# Reshaping a nanobody for the DHFR domain of segregation and condensation protein A

The target is the DHFR domain of segregation and condensation protein A from Mycoplasma pneumoniae: MITLIWCQDKHFGIGRDNTIPWKLTEANQHFYNTTKNQTVVMGYNTFQELGDKLTDHNVVVLSKKHFEELQNNTNIKVFNSIEKLLQHHFNRDLYVIGGKQIFHHFIELADRLIISVLPVDFKCNLRLKLGLDSFELMQEQQHSQFKVQYWHKKHPERLSFNVFLE

The starting binder is a nanobody: QLQLVESGGGLVQPGGSLRLSCEASGFTFSISSMGWYRQAPGKQRELVAYITSSGGTNYADSVKGRFTISRDNAKNTVYLQMNSLRPEDTAIYYCAKLVNFMGGIEVDYWGKGTPVTVSS

Structure prediction before any mutation:
Amino acid sequence: MITLIWCQDKHFGIGRDNTIPWKLTEANQHFYNTTKNQTVVMGYNTFQELGDKLTDHNVVVLSKKHFEELQNNTNIKVFNSIEKLLQHHFNRDLYVIGGKQIFHHFIELADRLIISVLPVDFKCNLRLKLGLDSFELMQEQQHSQFKVQYWHKKHPERLSFNVFLE
Amino acid sequence: QLQLVESGGGLVQPGGSLRLSCEASGFTFSISSMGWYRQAPGKQRELVAYITSSGGTNYADSVKGRFTISRDNAKNTVYLQMNSLRPEDTAIYYCAKLVNFMGGIEVDYWGKGTPVTVSS
């Protein structure tokens, strides 16, 4: 199962000027609780920000540009192609945690999205517009300052399969 | 062992300048976000500025245009250049190692602080 997880403002904003313009400790706690003891997939810039913080995770980095630089790190797995990454993780749960280019690489492969949405416009200049037409909203969970949306991949043939099983 | 050692604080007159330094050890500085916080007497600790591992910067509105955060990865050091100082800038200034992801910034480790007094 491939899950994409991120936090955004009301206008798909995920960052401003190489940073995140909000401060929500509860959203970070939701991330850690959701992904604890899981395999997390990220790009180089996300790894640079979080690398030594993710002690309870199986850390996987996807990077062509920094592949050789990261090969010497014994605490992570690094891949220079998504195909090799997926082949190595056959039948494993993967949580894709960013950034923007990594989300774009995985959106068509994703089974599930977990999106923390703030009700405010933070005037972001980095936005994540992935096109969610292939997903349906299954659940929302309200927190004090944001809500968590759970989206699942649509499977039109899944309805036909379920009819056959009845 | 993780350490953050601040220096450069002191007494300065209004309109003056100070440069704070924070030398880091015990972690990989070049991939860490770093920040400066301050705490005035009787107030909560507040963010002054931070700098990401890629060099992106952010400032509190009260210091924007007067303060500059910078880093030197070769020296494992983050700086805060404070110009046009005002009495309301009087506080203990703390260096911090940060995590900046999804829900925003969190402090991972605090320095001991260096006092700054702006008084005539």
């Amino acid at each position: 199962m491939i899950t994409l997880i991120w936090c955004q403002d009301k206008h798909f904003g995920i960052g401003r000027d190489n940073t995140i313009p909000w401060k929500l400790t509860e959203a970070n706690q939701h991330f850690y609780n959701t992904t604890k003891n899981q395999t997390v997939v990220m790009g180089y810039n996300t790894f640079q920000e979080l690398g030594d913080k993710l002690t309870d995770h199986n850390v996987v980095v996807l990077s062509k540009k920094h592949f050789e630089e990261l090969q010497n790190n014994t605490n992570i797995k690094v891949f220079n192609s998504i195909e090799k990454l997926l082949q190595h993780h056959f039948n494993r749960d993967l949580y894709v945690i960013g950034g923007k280019q990594i989300f774009h690489h995985f959106i068509e492969l994703a089974d599930r999205l977990i999106i923390s949405v703030l009700p405010v416009d933070f005037k972001c200049n980095l936005r994540l517009k992935l096109g969610l037409d292939s997903f349906e909203l299954m659940q929302e969970q309200q927190h004090s300052q944001f809500k968590v949306q759970y989206w699942h991949k649509k499977h039109p043939e899944r309805l036909s399969f379920n009819v056959f099983l009845e | 062992q993780l350490q953050l050692v601040e220096s450069g604080g002191g007494l300065v007159q209004p309109g003056g300048s100070l440069r704070l330094s924070c030398e880091a050890s015990g972690f990989t500085f070049s991939i860490s976000s770093m920040g400066w916080y301050r705490q005035a007497p009787g107030k909560q600790r507040e963010l002054v500025a931070y700098i990401t591992s890629s060099g992106g910067t952010n400032y509190a509105d009260s210091v924007k245009g007067r303060f500059t955060i910078s880093r030197d990865n070769a020296k494992n050091t983050v700086y805060l250049q404070m110009n046009s100082l005002r009495p309301e800038d009087t506080a203990i200034y703390y260096c911090a190692k940060l995590v900046n992801f999804m829900g925003g910034i969190e402090v991972d480790y605090w320095g001991k602080g260096t006092p700054v007094t702006v008084s005539s």

Numbering runs sequentially along each chain and follows no antibody scheme. All structures and effects described here are computed, and none has experimental confirmation.

The site is a hydrophobic pocket with a polar rim. The nanobody's CDR3 loop reaches in, setting Phe101 against target Phe31, Leu50 and Ile97, and Met102 against target Ile5, Trp6 and Phe31. Around them, the binder hydrogen-bonds to target residues including Thr19, Asn28 and Glu49, and its Asp108 forms a salt bridge with target Lys53. Each mutant is built on the current lead, the best binder design so far.

## 1. Tyr50Val

Binder Tyr50, in CDR2, hydrogen-bonds to target Thr19. For Tyr50Val, predicted binding to the target is lower.

The mutant cannot be placed reliably, so its contacts are unknown. Valine is short and has no hydroxyl, which probably costs the link to the rim. The starting design remains the current lead.

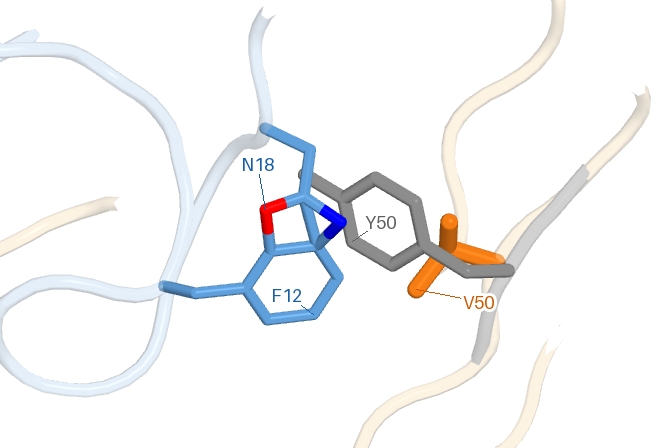
Tyr50Val near target Phe12 and Asn18, with the old binder overlaid on the new pose, the old side chain in gray, the new in orange and target residues in blue. Throughout, dashed lines are the polar contacts of just the one model drawn; the text follows the consensus of the predictions, so the two can differ.

## 2. Gly56Ser + Ile105Leu

Gly56 in CDR2 has no consistent partner, while Ile105 in CDR3 only grazes target Trp22 and Lys23. Following Gly56Ser + Ile105Leu, the modeled complex shows impaired binding.

No dependable pose emerges. Leucine's different branching may disturb CDR3, or serine may restrict CDR2, but the effects cannot be separated. Neither mutation is kept.

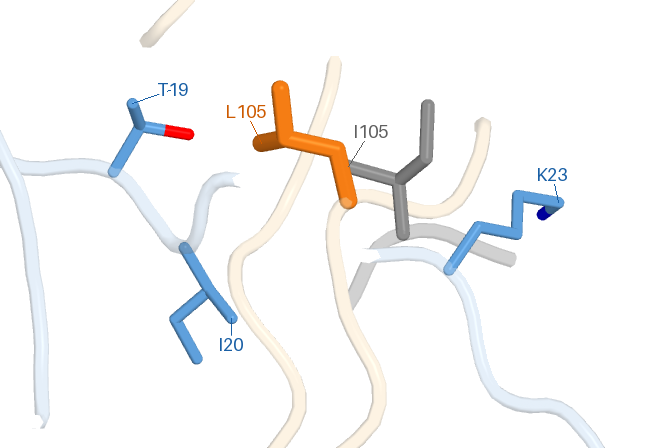
Ile105Leu beside target Thr19, Ile20 and Lys23.

## 3. Gly56Arg + Val99Tyr

Binder Gly56 is unengaged, and Val99 in CDR3 rests against target Lys53. What is modeled here is Gly56Arg + Val99Tyr, and it appears to enhance binding.

Arg56 lies against target Asn18 and hydrogen-bonds to it, while Tyr99 covers target Leu50 as well as Lys53. Binder Asn58 also picks up target Asp17 and Thr19, and binder Glu106 bonds to target Thr25. An aromatic ring plausibly suits the surface formed by a leucine and a lysine's hydrocarbon stem, though this pair alone cannot assign credit. The mutant becomes the current lead.

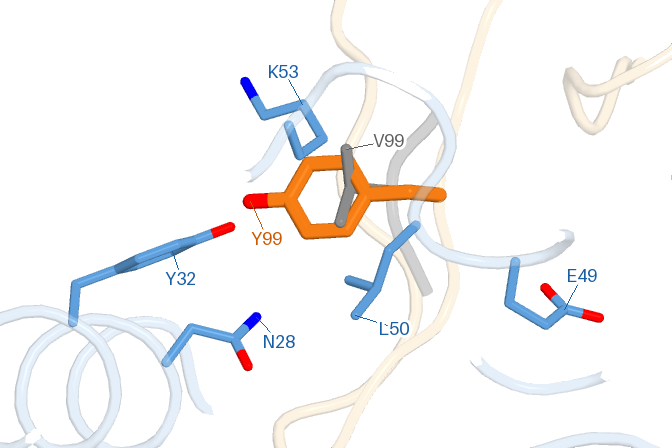
Val99Tyr among target Asn28, Tyr32, Glu49, Leu50 and Lys53.

## 4. Gly103Ile

Gly103 in CDR3 uses its backbone to hydrogen-bond with target Asn28 and the main chain of target Leu24. For Gly103Ile, computed binding is far lower.

The binder's placement becomes uncertain. Backbone bonds require a close approach, and a bulky, branched side chain probably leaves no room for one. Glycine stays.

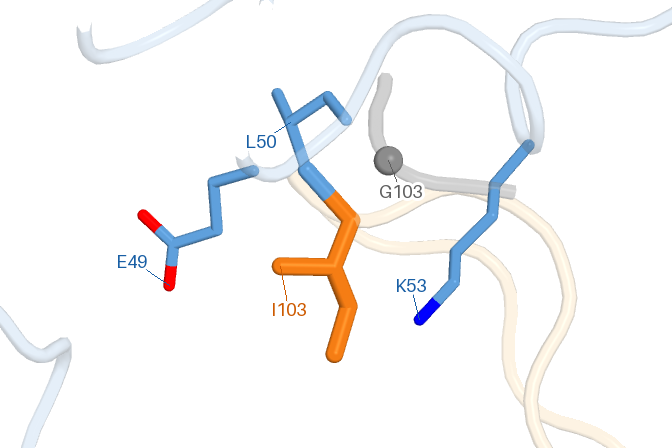
Gly103Ile, with the old binder overlaid on the new pose, near target Glu49, Leu50 and Lys53.

## 5. Tyr99Thr + Glu106Tyr

In CDR3, Tyr99 lies on target Leu50 and Lys53, and Glu106 hydrogen-bonds to target Thr25 and Asn28. Following Tyr99Thr + Glu106Tyr, the predicted complex shows severely impaired binding.

There is no trustworthy pose to inspect. Threonine may cover too little surface, and tyrosine may fit poorly where a carboxylate accepted hydrogen bonds. Either could be responsible, and both are dropped.

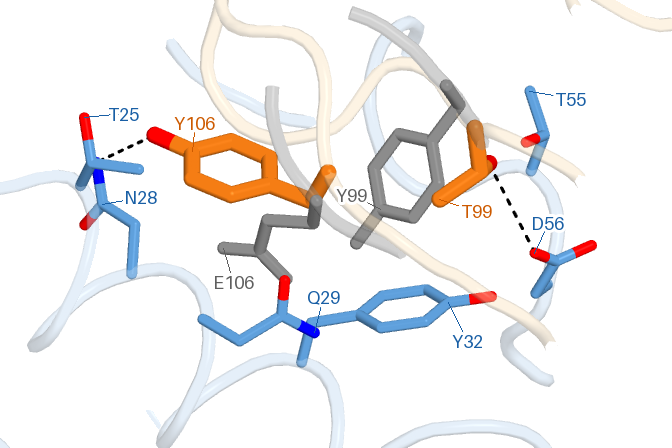
Tyr99Thr + Glu106Tyr, with the old binder overlaid on the new pose, near target Thr25, Asn28, Gln29 and Tyr32.

## 6. Tyr99Val

This reversion takes the binder's ring off target Leu50 and Lys53 while keeping Arg56. Modeled alone, Tyr99Val appears to impair binding.

The mutant finds no convincing pose. The comparison shows that the tyrosine contributes, probably because it spans more of this patch than valine can. Tyr99 is retained.

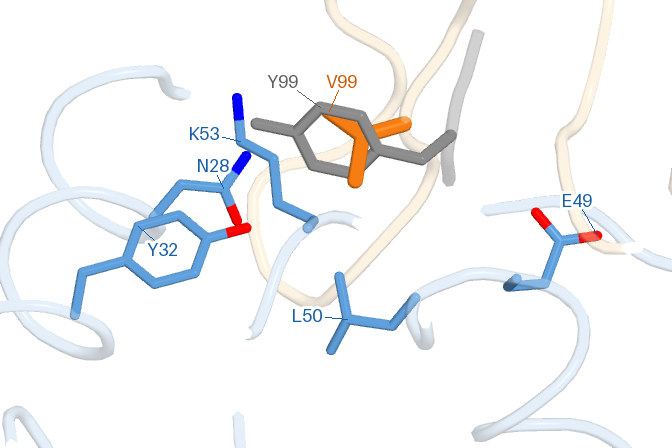
Tyr99Val among target Asn28, Tyr32, Glu49, Leu50 and Lys53.

## 7. Ser53Pro + Gly104Val

Ser53 in CDR2 hydrogen-bonds to target Gln48, and Gly104 in CDR3 brushes target Ile20, Trp22 and Asn28. For Ser53Pro + Gly104Val, expected binding is much lower.

The new contacts cannot be read with confidence. Proline removes a hydroxyl and constrains the backbone, while valine may crowd the loop in the pocket, so either could do the damage. The current lead stands.

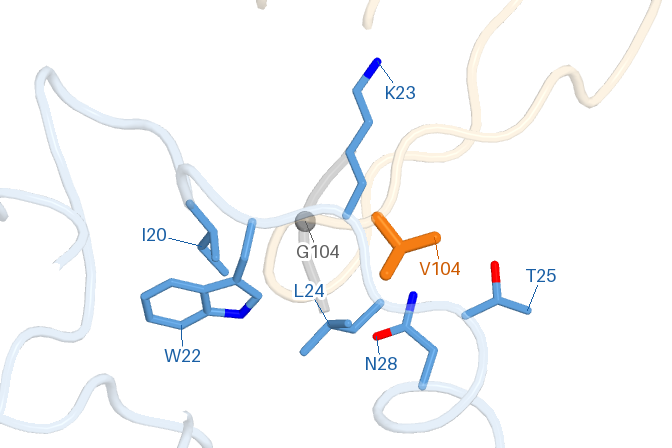
Gly104Val with target Ile20, Trp22, Leu24 and Asn28.

## 8. Arg56Gly

Binder Arg56 touches and hydrogen-bonds to target Asn18. Following Arg56Gly, the modeled complex shows essentially unchanged binding.

Glycine gives up that contact, while binder Ser53 gains a bond to the backbone of target Gln48. The arginine seems dispensable in this setting, which points to Tyr99 as the source of the gain in mutant 3. With no clear improvement, the current lead keeps Arg56.

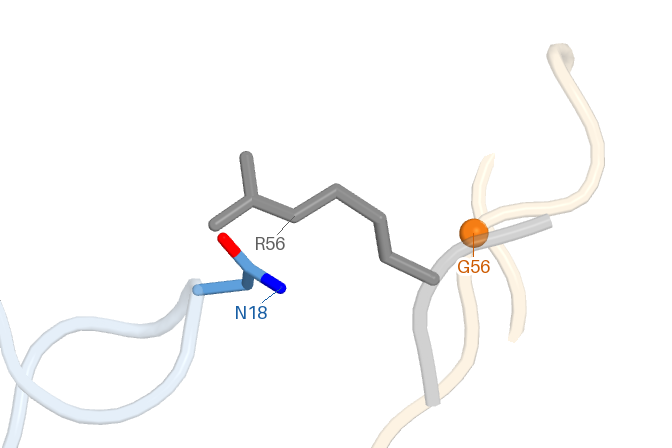
Arg56Gly next to target Asn18.

## 9. Arg56Asn + Tyr99Glu

Binder Arg56 meets target Asn18, and binder Tyr99 covers target Leu50 and Lys53. The modeled change is Arg56Asn + Tyr99Glu, and it appears to weaken binding greatly.

No reliable pose is found. Since removing the arginine is tolerated in mutant 8, glutamate is the likelier cause, though it is not isolated. It could in principle pair with lysine, but makes a poor cover for leucine. Both mutations are discarded.

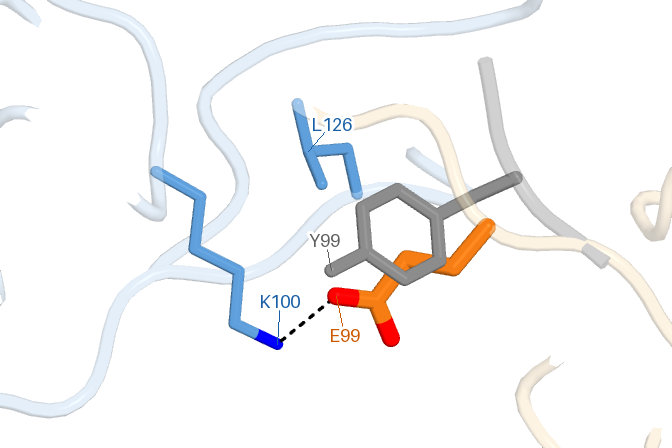
Tyr99Glu, with the old binder overlaid on the new pose, near target Lys100 and Leu126.

## 10. Ser32Asn

Ser32 in CDR1 makes no lasting contact with the target. For Ser32Asn, predicted binding is higher.

Asn32 hydrogen-bonds to both the backbone and the side chain of target Asp52, while binder Asp108 stops nestling against target Lys53. The longer amide, able to donate and accept hydrogen bonds, seems to bridge a gap that serine cannot. This is the new current lead.

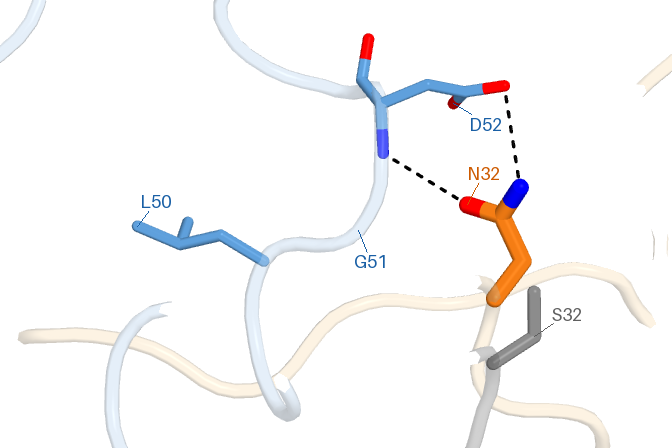
Ser32Asn beside target Leu50, Gly51 and Asp52.

## 11. Asn100Ile

Asn100 in CDR3 hydrogen-bonds to target Thr19 and pairs backbone to backbone with target Glu49. Following Asn100Ile, the computed complex shows improved binding.

Ile100 loses the bond to target Thr19 but keeps the backbone pairing and leans on target Glu49. Binder Phe101 trades target Thr46 for Asn28, against which binder Glu106 no longer rests. Near a hydrophobic pocket, nonpolar bulk may be worth more than a polar bond that competes with water. Ile100 is carried forward.

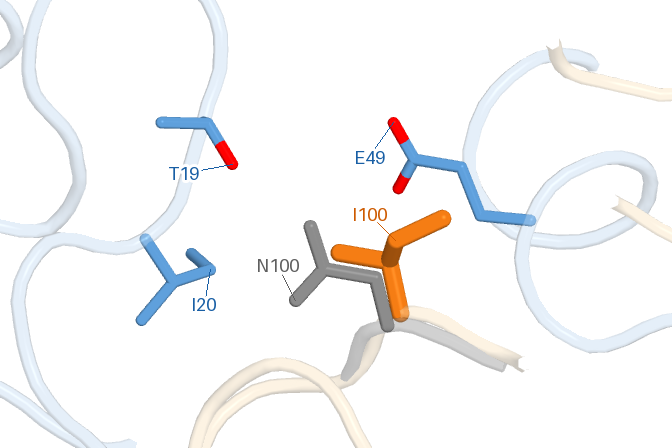
Asn100Ile with target Thr19, Ile20 and Glu49.

## 12. Leu98Ile

Leu98, near the base of CDR3, has no regular target partner. What is modeled in this case is Leu98Ile, and it appears to enhance binding.

Ile98 has no partner either, so direct contacts do not explain the gain. Elsewhere, binder Tyr99 now touches and hydrogen-bonds to target Asp52, and the backbone of binder Gly104 bonds to target Asn28. Binder Glu106 lets go of target Thr25, and binder Asp108 loses its salt bridge to target Lys53. Branching closer to the backbone may reseat the loop. Ile98 joins the current lead.

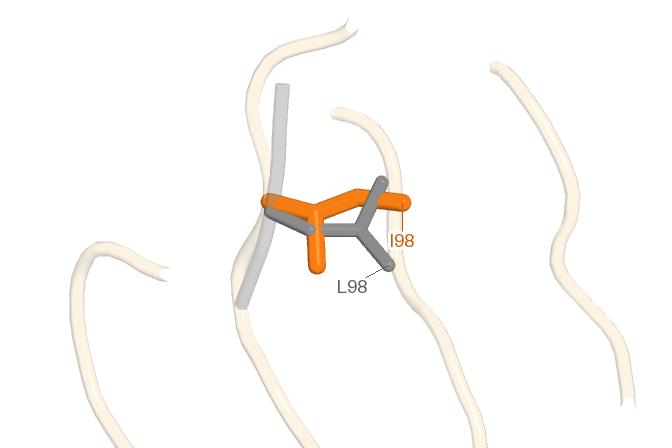
Leu98Ile, with no target residue close enough to draw.

## 13. Arg56Gly

In the current lead, binder Arg56 now lies along target Asn45 and Glu49, forming a salt bridge with the latter. For Arg56Gly, predicted binding is far lower.

Glycine replaces none of this. Binder Tyr99 also loses target Asp52, and binder Glu106 loses a salt bridge to target Lys53. New contacts, including binder Met102 with target Ile5 and Ile97, do not compensate. The same mutation is neutral in mutant 8, so the arginine's value probably depends on its having found an acidic partner. Arg56 stays.

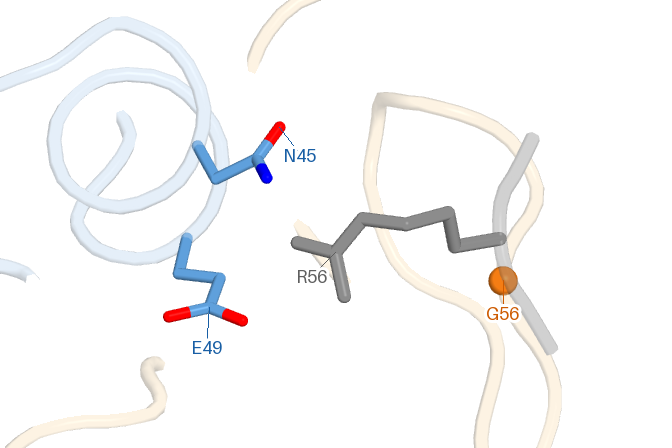
Arg56Gly beside target Asn45 and Glu49.

## 14. Ser33His + Arg56Thr

Ser33 in CDR1 now only skims target Gln48 and Glu49, while binder Arg56 holds target Asn45 and Glu49. Following Ser33His + Arg56Thr, the modeled complex shows sharply impaired binding.

His33 hydrogen-bonds to target Glu49, and Thr56 to the backbone of target Asp17. However, the salt bridge is gone, as are the bonds from binder Asn32 to target Asp52 and from binder Tyr50 to target Asn18. Binder Lys97 also sits near the like-charged target Lys53. Losing the arginine could account for the drop, as in mutant 13, but histidine may contribute. Neither mutation is kept.

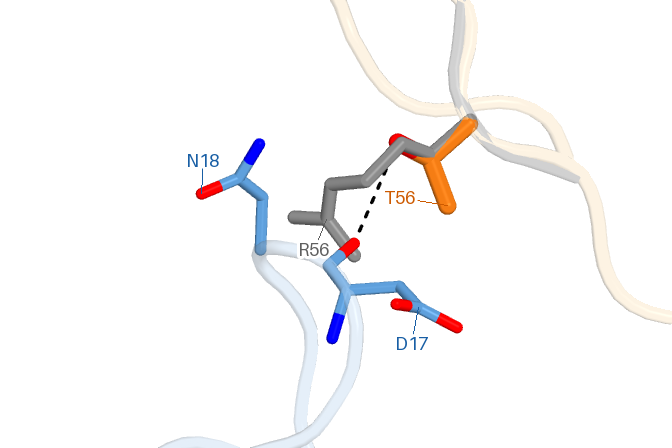
Arg56Thr, with the old binder overlaid on the new pose, near target Asp17 and Asn18.

## 15. Asn32Ser + Tyr99Val

Binder Asn32 and Tyr99 both hydrogen-bond to target Asp52, and the ring also covers target Leu50 and Lys53. Modeled together, Asn32Ser + Tyr99Val appear to impair binding.

Val99 still meets target Leu50 and Lys53 but misses Asp52, which binder Ser32 hardly reaches. Binder Asp108 regains its salt bridge to target Lys53, while binder Asp61 approaches the like-charged target Asp17. The lost grip on target Asp52 is the likely cost, and the current lead is unchanged.

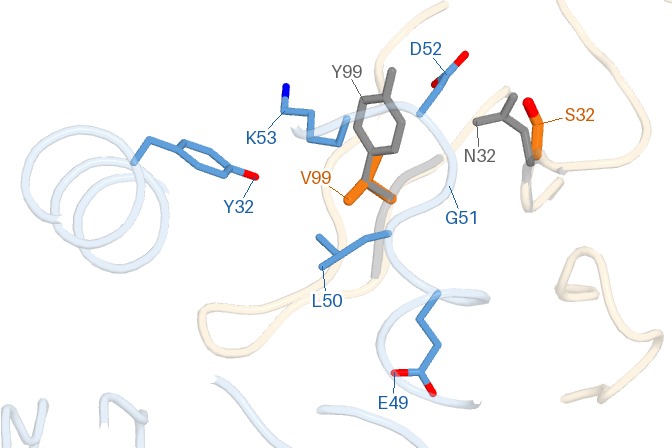
Asn32Ser + Tyr99Val near target Leu50, Gly51, Asp52 and Lys53.

## The best design

The best design is mutant 12, which carries Ser32Asn + Gly56Arg + Leu98Ile + Val99Tyr + Asn100Ile and is predicted to bind far better than the start.

Its sequence is: QLQLVESGGGLVQPGGSLRLSCEASGFTFSINSMGWYRQAPGKQRELVAYITSSGRTNYADSVKGRFTISRDNAKNTVYLQMNSLRPEDTAIYYCAKIYIFMGGIEVDYWGKGTPVTVSS

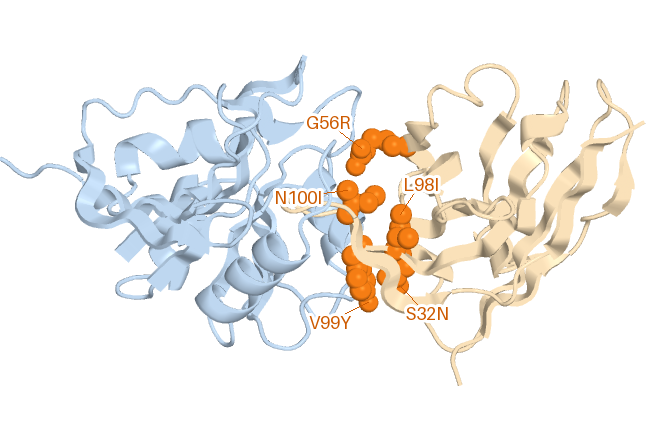
The whole final complex, with the target in pale blue, the binder in pale orange and side chains that differ from the start as orange spheres.

## What this target wants

The predictions favor a CDR3 that fills the pocket with hydrophobic side chains, here Phe101 and Met102, although neither is varied. Beside them, they favor nonpolar Ile100, the indirect help of Ile98, and a glycine at 103 that brings the backbone close to target Leu24 and Asn28. Binder Gly104 may serve similarly.

On the rim, they favor side chains that reach the target's acids: an amide at binder position 32 and tyrosine at 99 for target Asp52, and arginine at binder position 56 for target Glu49. Binder Tyr50 holds target Thr19, while binder Ser53 and Glu106 add polar contacts whose worth is not tested separately.

The predictions disfavor bulk at the CDR3 glycines, smaller replacements for binder Tyr50 or Tyr99, and removing binder Arg56 once it has a salt bridge, even though it looks dispensable in an earlier design.